# Editing a minibinder against a Mesorhizobium Hpt domain-containing protein

The starting design was a 91-residue helical minibinder, set against a helical face of an Hpt domain-containing protein from Mesorhizobium.

Target: MISDPWNQIRKRFVERCRGDLHRLRESRSSGAYRDSAETLSVLVAIAHSLAGAGGTLGFPEISSRAVELESLLIEGKIDDRTSAALDQLIQAVETVSDRSD

Starting binder: NLEISEEERRKLIRIAREFIRFLREKYGFDPREVKRTGKSYRILDEASREFFDEQSPEGKKVFISVLEIALDGGLDFLDILVYVELLEELQ

The two are predicted to dock like this:
Amino acid sequence: MISDPWNQIRKRFVERCRGDLHRLRESRSSGAYRDSAETLSVLVAIAHSLAGAGGTLGFPEISSRAVELESLLIEGKIDDRTSAALDQLIQAVETVSDRSD
Amino acid sequence: NLEISEEERRKLIRIAREFIRFLREKYGFDPREVKRTGKSYRILDEASREFFDEQSPEGKKVFISVLEIALDGGLDFLDILVYVELLEELQ
């Protein structure tokens, strides 16, 4: 157990999720990504990172929701679908952030 | 990348190339062509774990280092694999 590098890197991802959760919630609450290219770019970057890291490290729910959100944001679809996708990603990240492997 | 030695960089590139070959041969998975979906990431996860388990103790450490670089840099692991593939084509 002590020398399990998969467990260690997965724990680092969970810690990243805790920080990302804060940022995702703020973005959802403020809605600033609708009006600011800079804020939109930050949200896209968070989604992109979660999609890749989540998928690689065995968190497929996070990866799936992050891919969907990133796709909508890049296509410029800032509507109810985008809000729903962000809510779904937040929920997936919350599930992981509130538990420890 | 910025703070790793030349020797470490070579080891990281070598194991990434081996993993790309493993993906192609065993899973029919091409990092440059795959559509990035939840399904493809599940395949990547399965392949990554299988490849890791097959590596020597030293290879295990090097492979984890590639994943750590992706995580620390906020990068998609697939982007790293594509980058490594492009390096091979230029050389």

All structures and the effects of each sequence change were inferred by computation, not measured.

Binder helix 3 lay along the target's N-terminal helix. Its Ile64, Leu67 and Leu71 together covered target Pro5, Trp6, Arg12 and Phe13, while Glu68 and Asp72 formed salt bridges with target Arg12. From binder helix 2, Arg49 and Phe52 met target Trp6, Arg42 met Pro60, and Tyr41 rested on Ala51, Gly52, Gly55 and Val67. In helix 4, Phe77 touched target Thr56 and Asp79 hydrogen-bonded to target His48.

Each mutant was built on and compared with the baseline, meaning the best design up to that point.

## R24K, F52H, E68L and D76A

Together, R24K, F52H, E68L and D76A were expected to improve binding, and this mutant became the baseline.

In binder helix 2, His52 kept the old phenylalanine's packing on target Trp6 and added a hydrogen bond to it. In helix 3, Leu68 gave up the glutamate's salt bridge with target Arg12 but lay against both Ile9 and Arg12, a reasonable fit because much of an arginine side chain is hydrocarbon. Loop residue Ala76 touched target His48 and Gly52 as the aspartate had, and position 24 in helix 1 made no lasting contact either way. Binder Arg42 also came off target Pro60. The new hydrogen bond and nonpolar packing may both have helped, but no edit was tested alone.

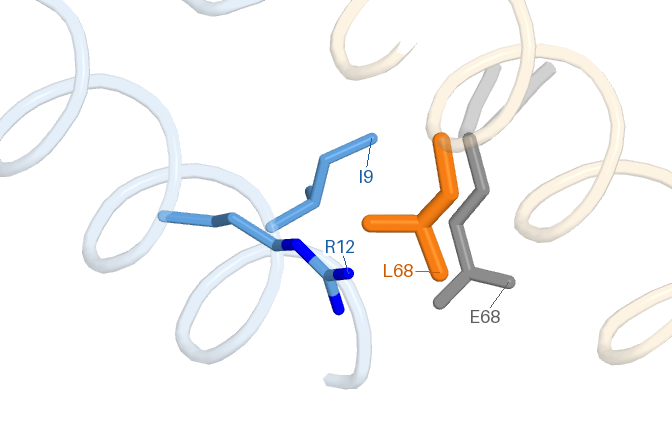
E68L beside target Ile9 and Arg12, with the old side chain in gray, the new one in orange and target residues in blue. Here and below, any dashes link polar atoms that lie close in one sampled model; the text counts only contacts that most of the models share.

## L71E

The predicted interface for L71E was far worse than the baseline's, so the edit was dropped. Binder Leu71 in helix 3 had nestled against target Arg12 and Phe13, with a backbone hydrogen bond to Arg16. With glutamate, the binder could not be placed reliably. Nearby arginines might seem to invite an acid, but this spot probably needed a nonpolar side chain against the phenylalanine ring.

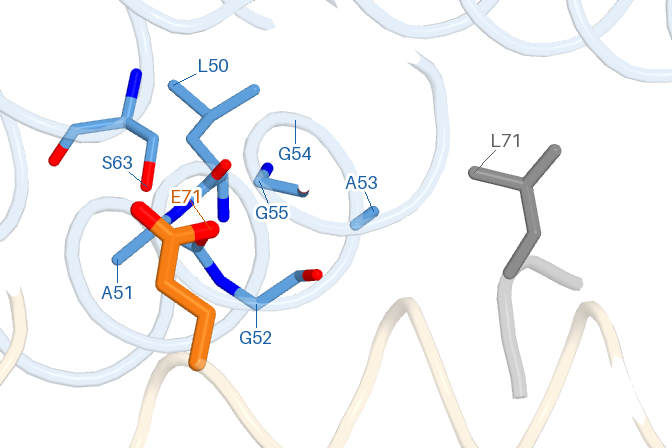
L71E laid onto the earlier design's pose, with target residues Leu50 through Gly55 and Ser63.

## R49W

R49W was predicted to be highly unfavorable for binding and was discarded. Binder Arg49 in helix 2 had leaned on target Trp6, close to the like charge of target Arg10. Tryptophan removed that possible repulsion, yet no dependable pose emerged. A broad, rigid ring may be a poor substitute for a flexible, charged chain here.

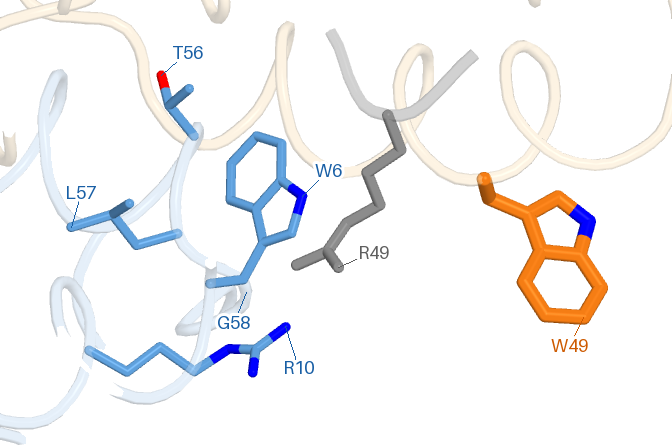
R49W overlaid on the earlier design's pose, with target Trp6, Arg10, Thr56, Leu57 and Gly58.

## F77Q

Set against the baseline, F77Q was modelled as a weaker binder and was not kept. The ring of binder Phe77 in helix 4 had rested on target Thr56, whereas glutamine only grazed His48. Binder Arg36 picked up packing on target His48, but the likely cost of trading a large nonpolar surface for a polar amide was not made up.

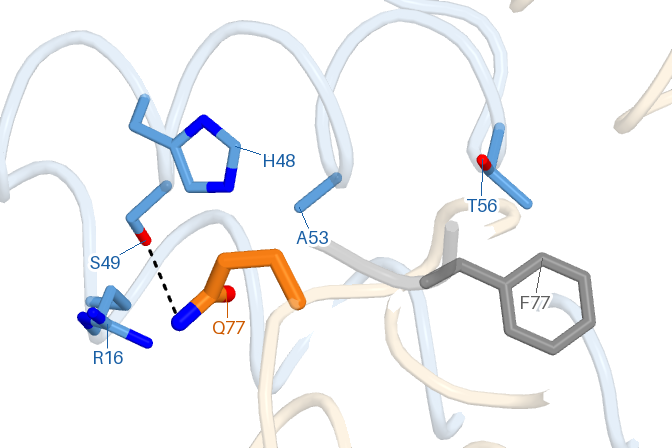
F77Q with target Arg16, His48, Ser49, Ala53 and Thr56.

## S48A

With S48A, the binder was predicted to bind about as before, and the baseline stood. Binder Ser48 in helix 2 had only brushed target Trp6 and Thr56, and alanine kept a faint contact with Trp6. The hydroxyl apparently contributed little.

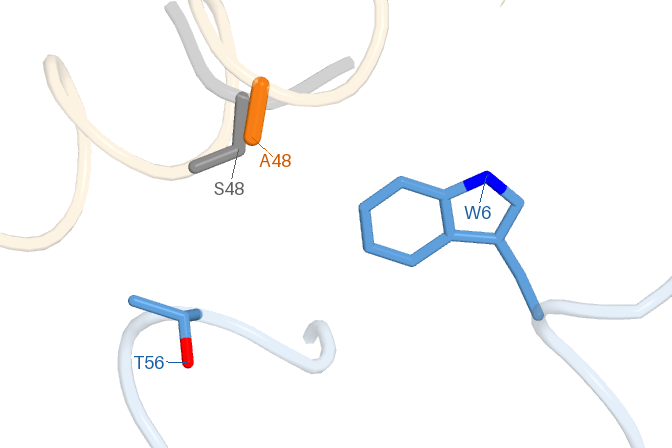
S48A near target Trp6 and Thr56.

## D45F

Predicted affinity fell sharply following D45F, which was set aside. Binder Asp45 in helix 2 had sat against target Thr56, and the phenylalanine mutant had no well-defined placement. The simplest reading is that the helix passed too close to the target here to admit a ring.

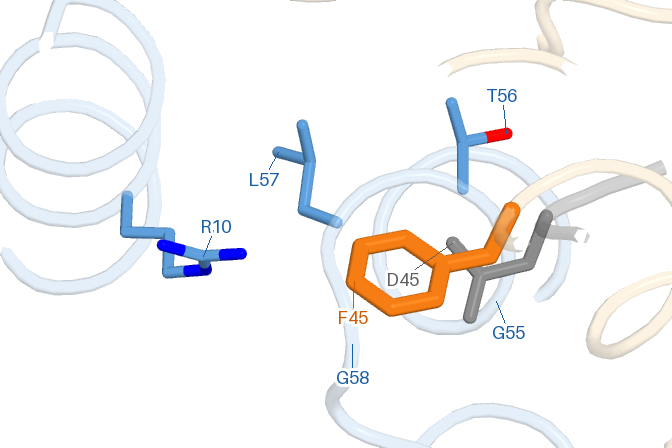
D45F with target Arg10, Gly55, Thr56, Leu57 and Gly58.

## D79N

D79N was expected to weaken binding greatly, so the aspartate stayed. Binder Asp79 in helix 4 had hydrogen-bonded to target His48, while asparagine left the pose uncertain. The two side chains are nearly the same size, which suggests that the negative charge, or the stronger hydrogen bond acceptor it provides, mattered.

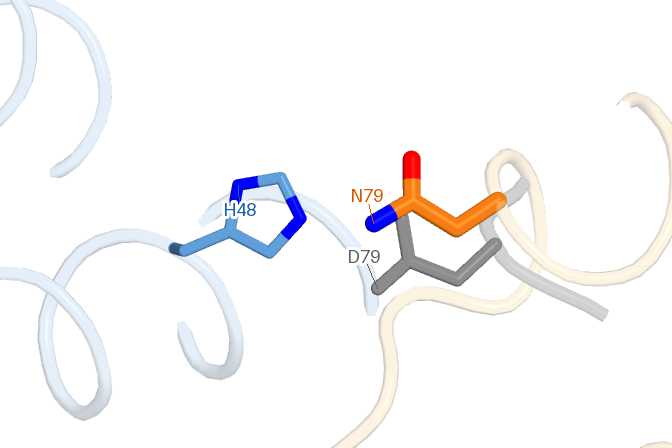
D79N beside target His48.

## Y41W, L44F, I64K and D72P

With Y41W, L44F, I64K and D72P combined, the computed interface was far poorer than the baseline's, and none was carried forward.

In binder helix 2, Tyr41 had covered target Ala51, Gly52 and Val67, and Leu44 had skimmed Thr56. In helix 3, Ile64 had packed against target Pro5 and Trp6, and Asp72 had formed a salt bridge with Arg12. No trustworthy pose remained. Larger rings could crowd the interface, lysine put a charge on a nonpolar patch, and proline removed the acid and could distort the helix. The blame cannot be assigned to any one edit.

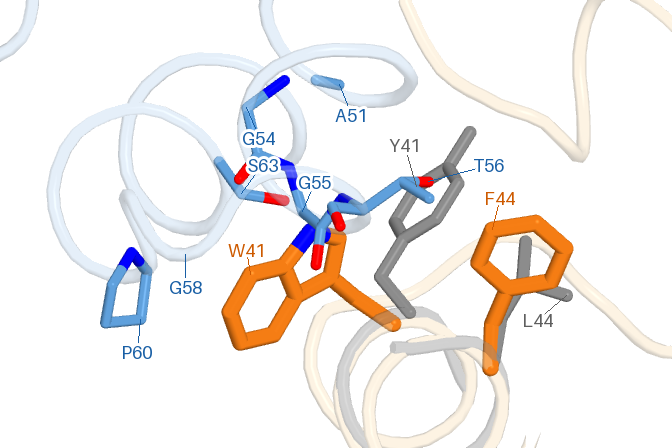
Y41W and L44F laid onto the earlier design's pose, with target Ala51, Gly54, Gly55, Thr56, Gly58, Pro60 and Ser63.

## R36E

R36E came out roughly neutral for predicted binding and was not adopted. Arg36, in a binder loop, had lightly touched target His48 and Val67, and glutamate still brushed His48. Elsewhere, binder Leu71 gained contact with target Leu57 and the Gly74 backbone hydrogen-bonded to target Ser49, while binder Tyr41 lost Val67 and Phe77 lost Thr56. These shifts may have cancelled out, and the charge at this peripheral site seemed to matter little.

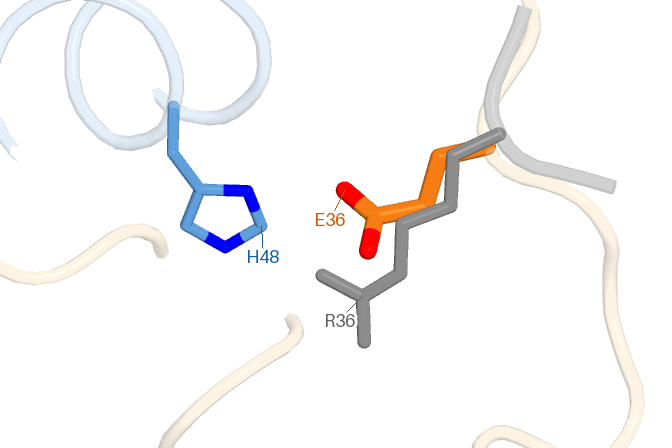
R36E near target His48.

## Y41H

The Y41H mutant was predicted to be a much weaker binder than the baseline and was rejected. Binder Tyr41 in helix 2 had spread over target Ala51, Gly52 and Val67, but histidine gave no convincing pose. Small residues such as glycine and alanine leave a flat area on a helix that suits an aromatic ring. Histidine was probably too small and polar to cover it.

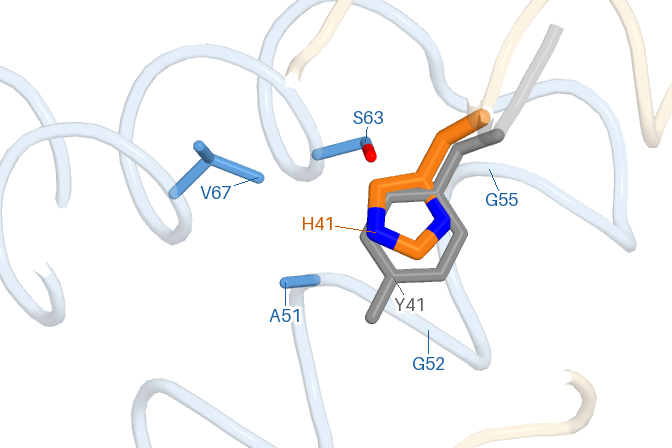
Y41H with target Ala51, Gly52, Gly55, Ser63 and Val67.

## G38A

With G38A, the binder was expected to engage the target more readily, and this became the baseline. Binder Gly38 in helix 2 had hardly reached target Val67, whereas the alanine packed against Ser64. The added methyl group probably filled a small gap. Alanine also favors helices more than glycine does, which may have steadied this segment.

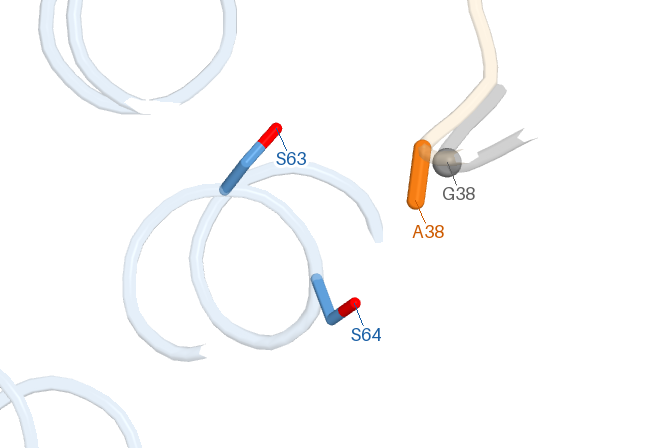
G38A beside target Ser63 and Ser64.

## R49K

Predicted affinity was roughly maintained following R49K, so the baseline kept its arginine. Binder Lys49 lay on target Trp6 just as arginine had, with the same like charge nearby at target Arg10. Both residues offer a long hydrocarbon stem and a positive tip, features that suit an indole ring, so the guanidinium group itself seemed dispensable.

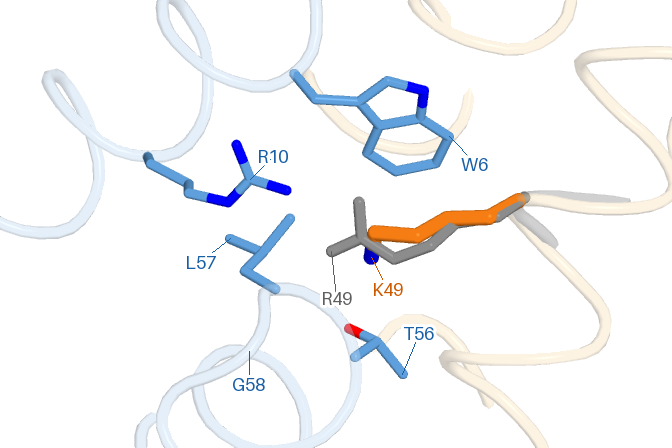
R49K with target Trp6, Arg10, Thr56, Leu57 and Gly58.

## Y41F

Y41F was expected to weaken binding, and tyrosine was retained. Binder Phe41 covered the same target residues as Tyr41: Ala51, Gly52, Gly55 and Val67. Binder Phe77 lost target Thr56, while Arg36 gained packing and a hydrogen bond with target His48, and the Gly74 backbone bonded to target Ser49. These contacts do not clearly explain the decline. The smaller penalty than with histidine suggests that the six-membered ring did much of the work, with the hydroxyl adding something.

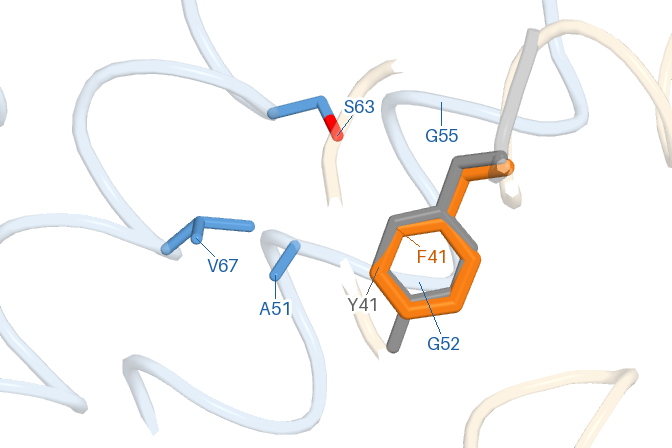
Y41F with target Ala51, Gly52, Gly55, Ser63 and Val67.

## R42A

The modelled interface for R42A was better than the baseline's, and the edit was carried forward. By this stage, binder Arg42 in helix 2 only grazed target Gly55, and alanine did the same, so the contacts offer no explanation. Removing a long, charged side chain that was doing little at the interface may simply have eased the approach.

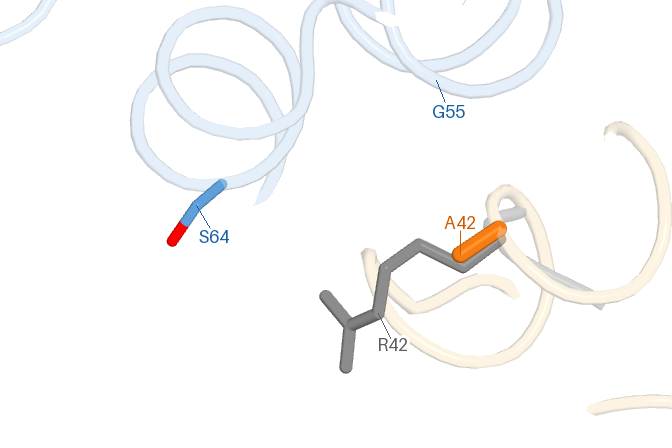
R42A near target Gly55 and Ser64.

## R49S

R49S was computed to be very unfavorable for binding and was not kept. Binder Ser49 made only a glancing contact with target Trp6, where arginine had packed against it. The like-charge pairing with target Arg10 disappeared, but any relief was apparently outweighed by losing the length and charge that arginine and lysine shared.

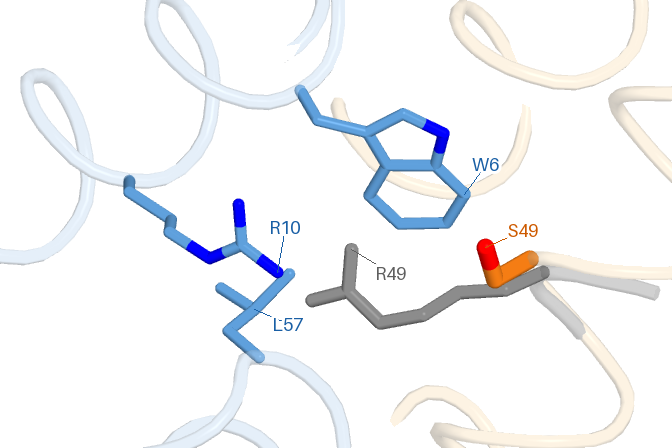
R49S with target Trp6, Arg10 and Leu57.

## R49M

Compared with the baseline, R49M was a far weaker binder in the prediction, and it was discarded. Methionine is long and flexible, yet putting it in place of binder Arg49 against target Trp6 left no reliable pose. Length alone was therefore not enough. With lysine tolerated and tryptophan, serine and methionine all heavily penalized, positive charge looked important, perhaps through a cation–π interaction with Trp6.

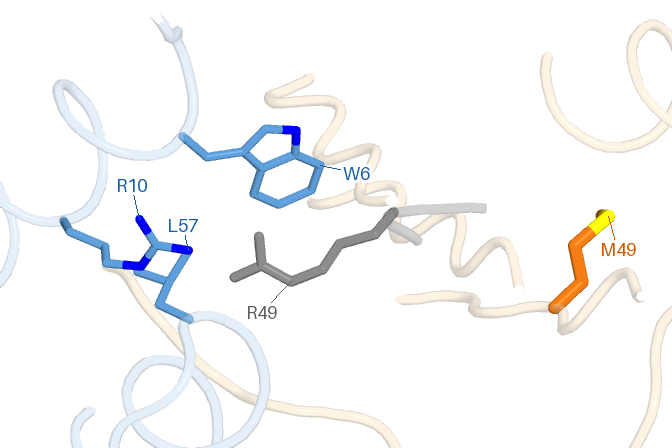
R49M overlaid on the earlier design's pose, with target Trp6, Arg10 and Leu57.

## D79N on the updated baseline

With D79N, now alongside G38A and R42A, the binder was again predicted to bind far less readily, and the edit was dropped. This time a pose was available. Binder Asn79 kept the hydrogen bond to target His48 but lost the aspartate's packing on it, and binder Ala76 came off target Gly52. A neutral hydrogen bond thus seemed insufficient. The carboxylate may be the better partner, especially if the histidine carries some positive charge.

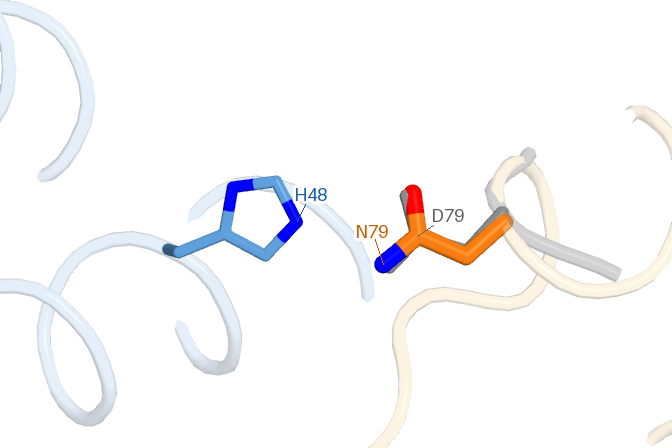
D79N next to target His48.

## D45G

Predicted affinity increased following D45G, which became the baseline. Binder Asp45 had pressed against target Thr56, whereas glycine made only light contact, and binder Ala76 lost its packing on target Gly52. Less contact does not itself explain a gain. Taken with the D45F result, though, it suggests a cramped site where shedding bulk, and possibly a partly buried charge, helped.

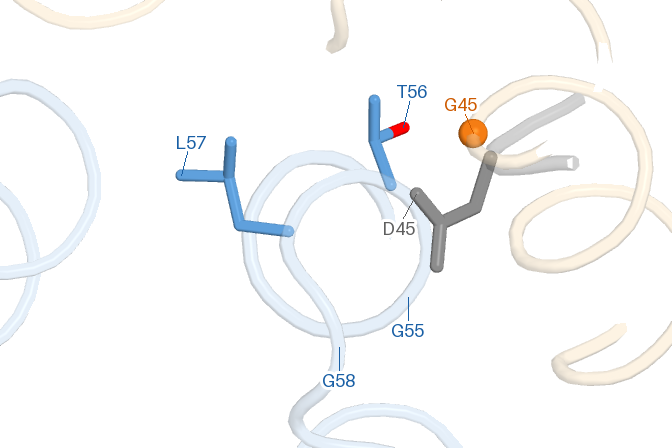
D45G with target Gly55, Thr56, Leu57 and Gly58.

## The overall best design

The best design carried R24K, G38A, R42A, D45G, F52H, E68L and D76A. Its interface was predicted with confidence, and its expected binding was far better than the starting design's.

Final binder: NLEISEEERRKLIRIAREFIRFLKEKYGFDPREVKRTAKSYAILGEASREFHDEQSPEGKKVFISVLLIALDGGLAFLDILVYVELLEELQ

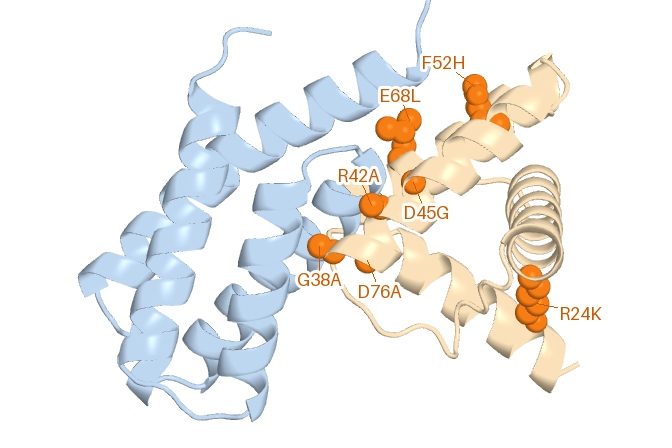
The whole final complex, with the target in pale blue, the binder in pale orange and side chains that differ from the start as orange spheres.

## What this target wants from a binder

The predictions favored nonpolar cover over target Pro5, Trp6, Ile9, Arg12 and Phe13, supplied by binder Phe63, Ile64, Leu67, Leu68 and Leu71. Target Trp6 was also met by a long, positive residue at binder position 49, with arginine and lysine both serving, and by a hydrogen bond from His52. Binder Asp72 paired with target Arg12. Of these positions, only 49 and 71 were tested singly.

On the neighboring surface, the predictions preferred tyrosine at binder position 41 over the target's flat Ala51, Gly52 and Gly55 patch, aspartate at 79 facing target His48, and phenylalanine rather than glutamine at 77. Around Tyr41 they favored small residues: alanine at 38 against target Ser63 and Ser64, alanine at 42 and glycine at 45. Binder positions 36 and 48 tolerated the edits tried.

The predictions argued against an acid at binder position 71, a bulky ring at 45, histidine or phenylalanine at 41, and loss of the charge at 49 or 79.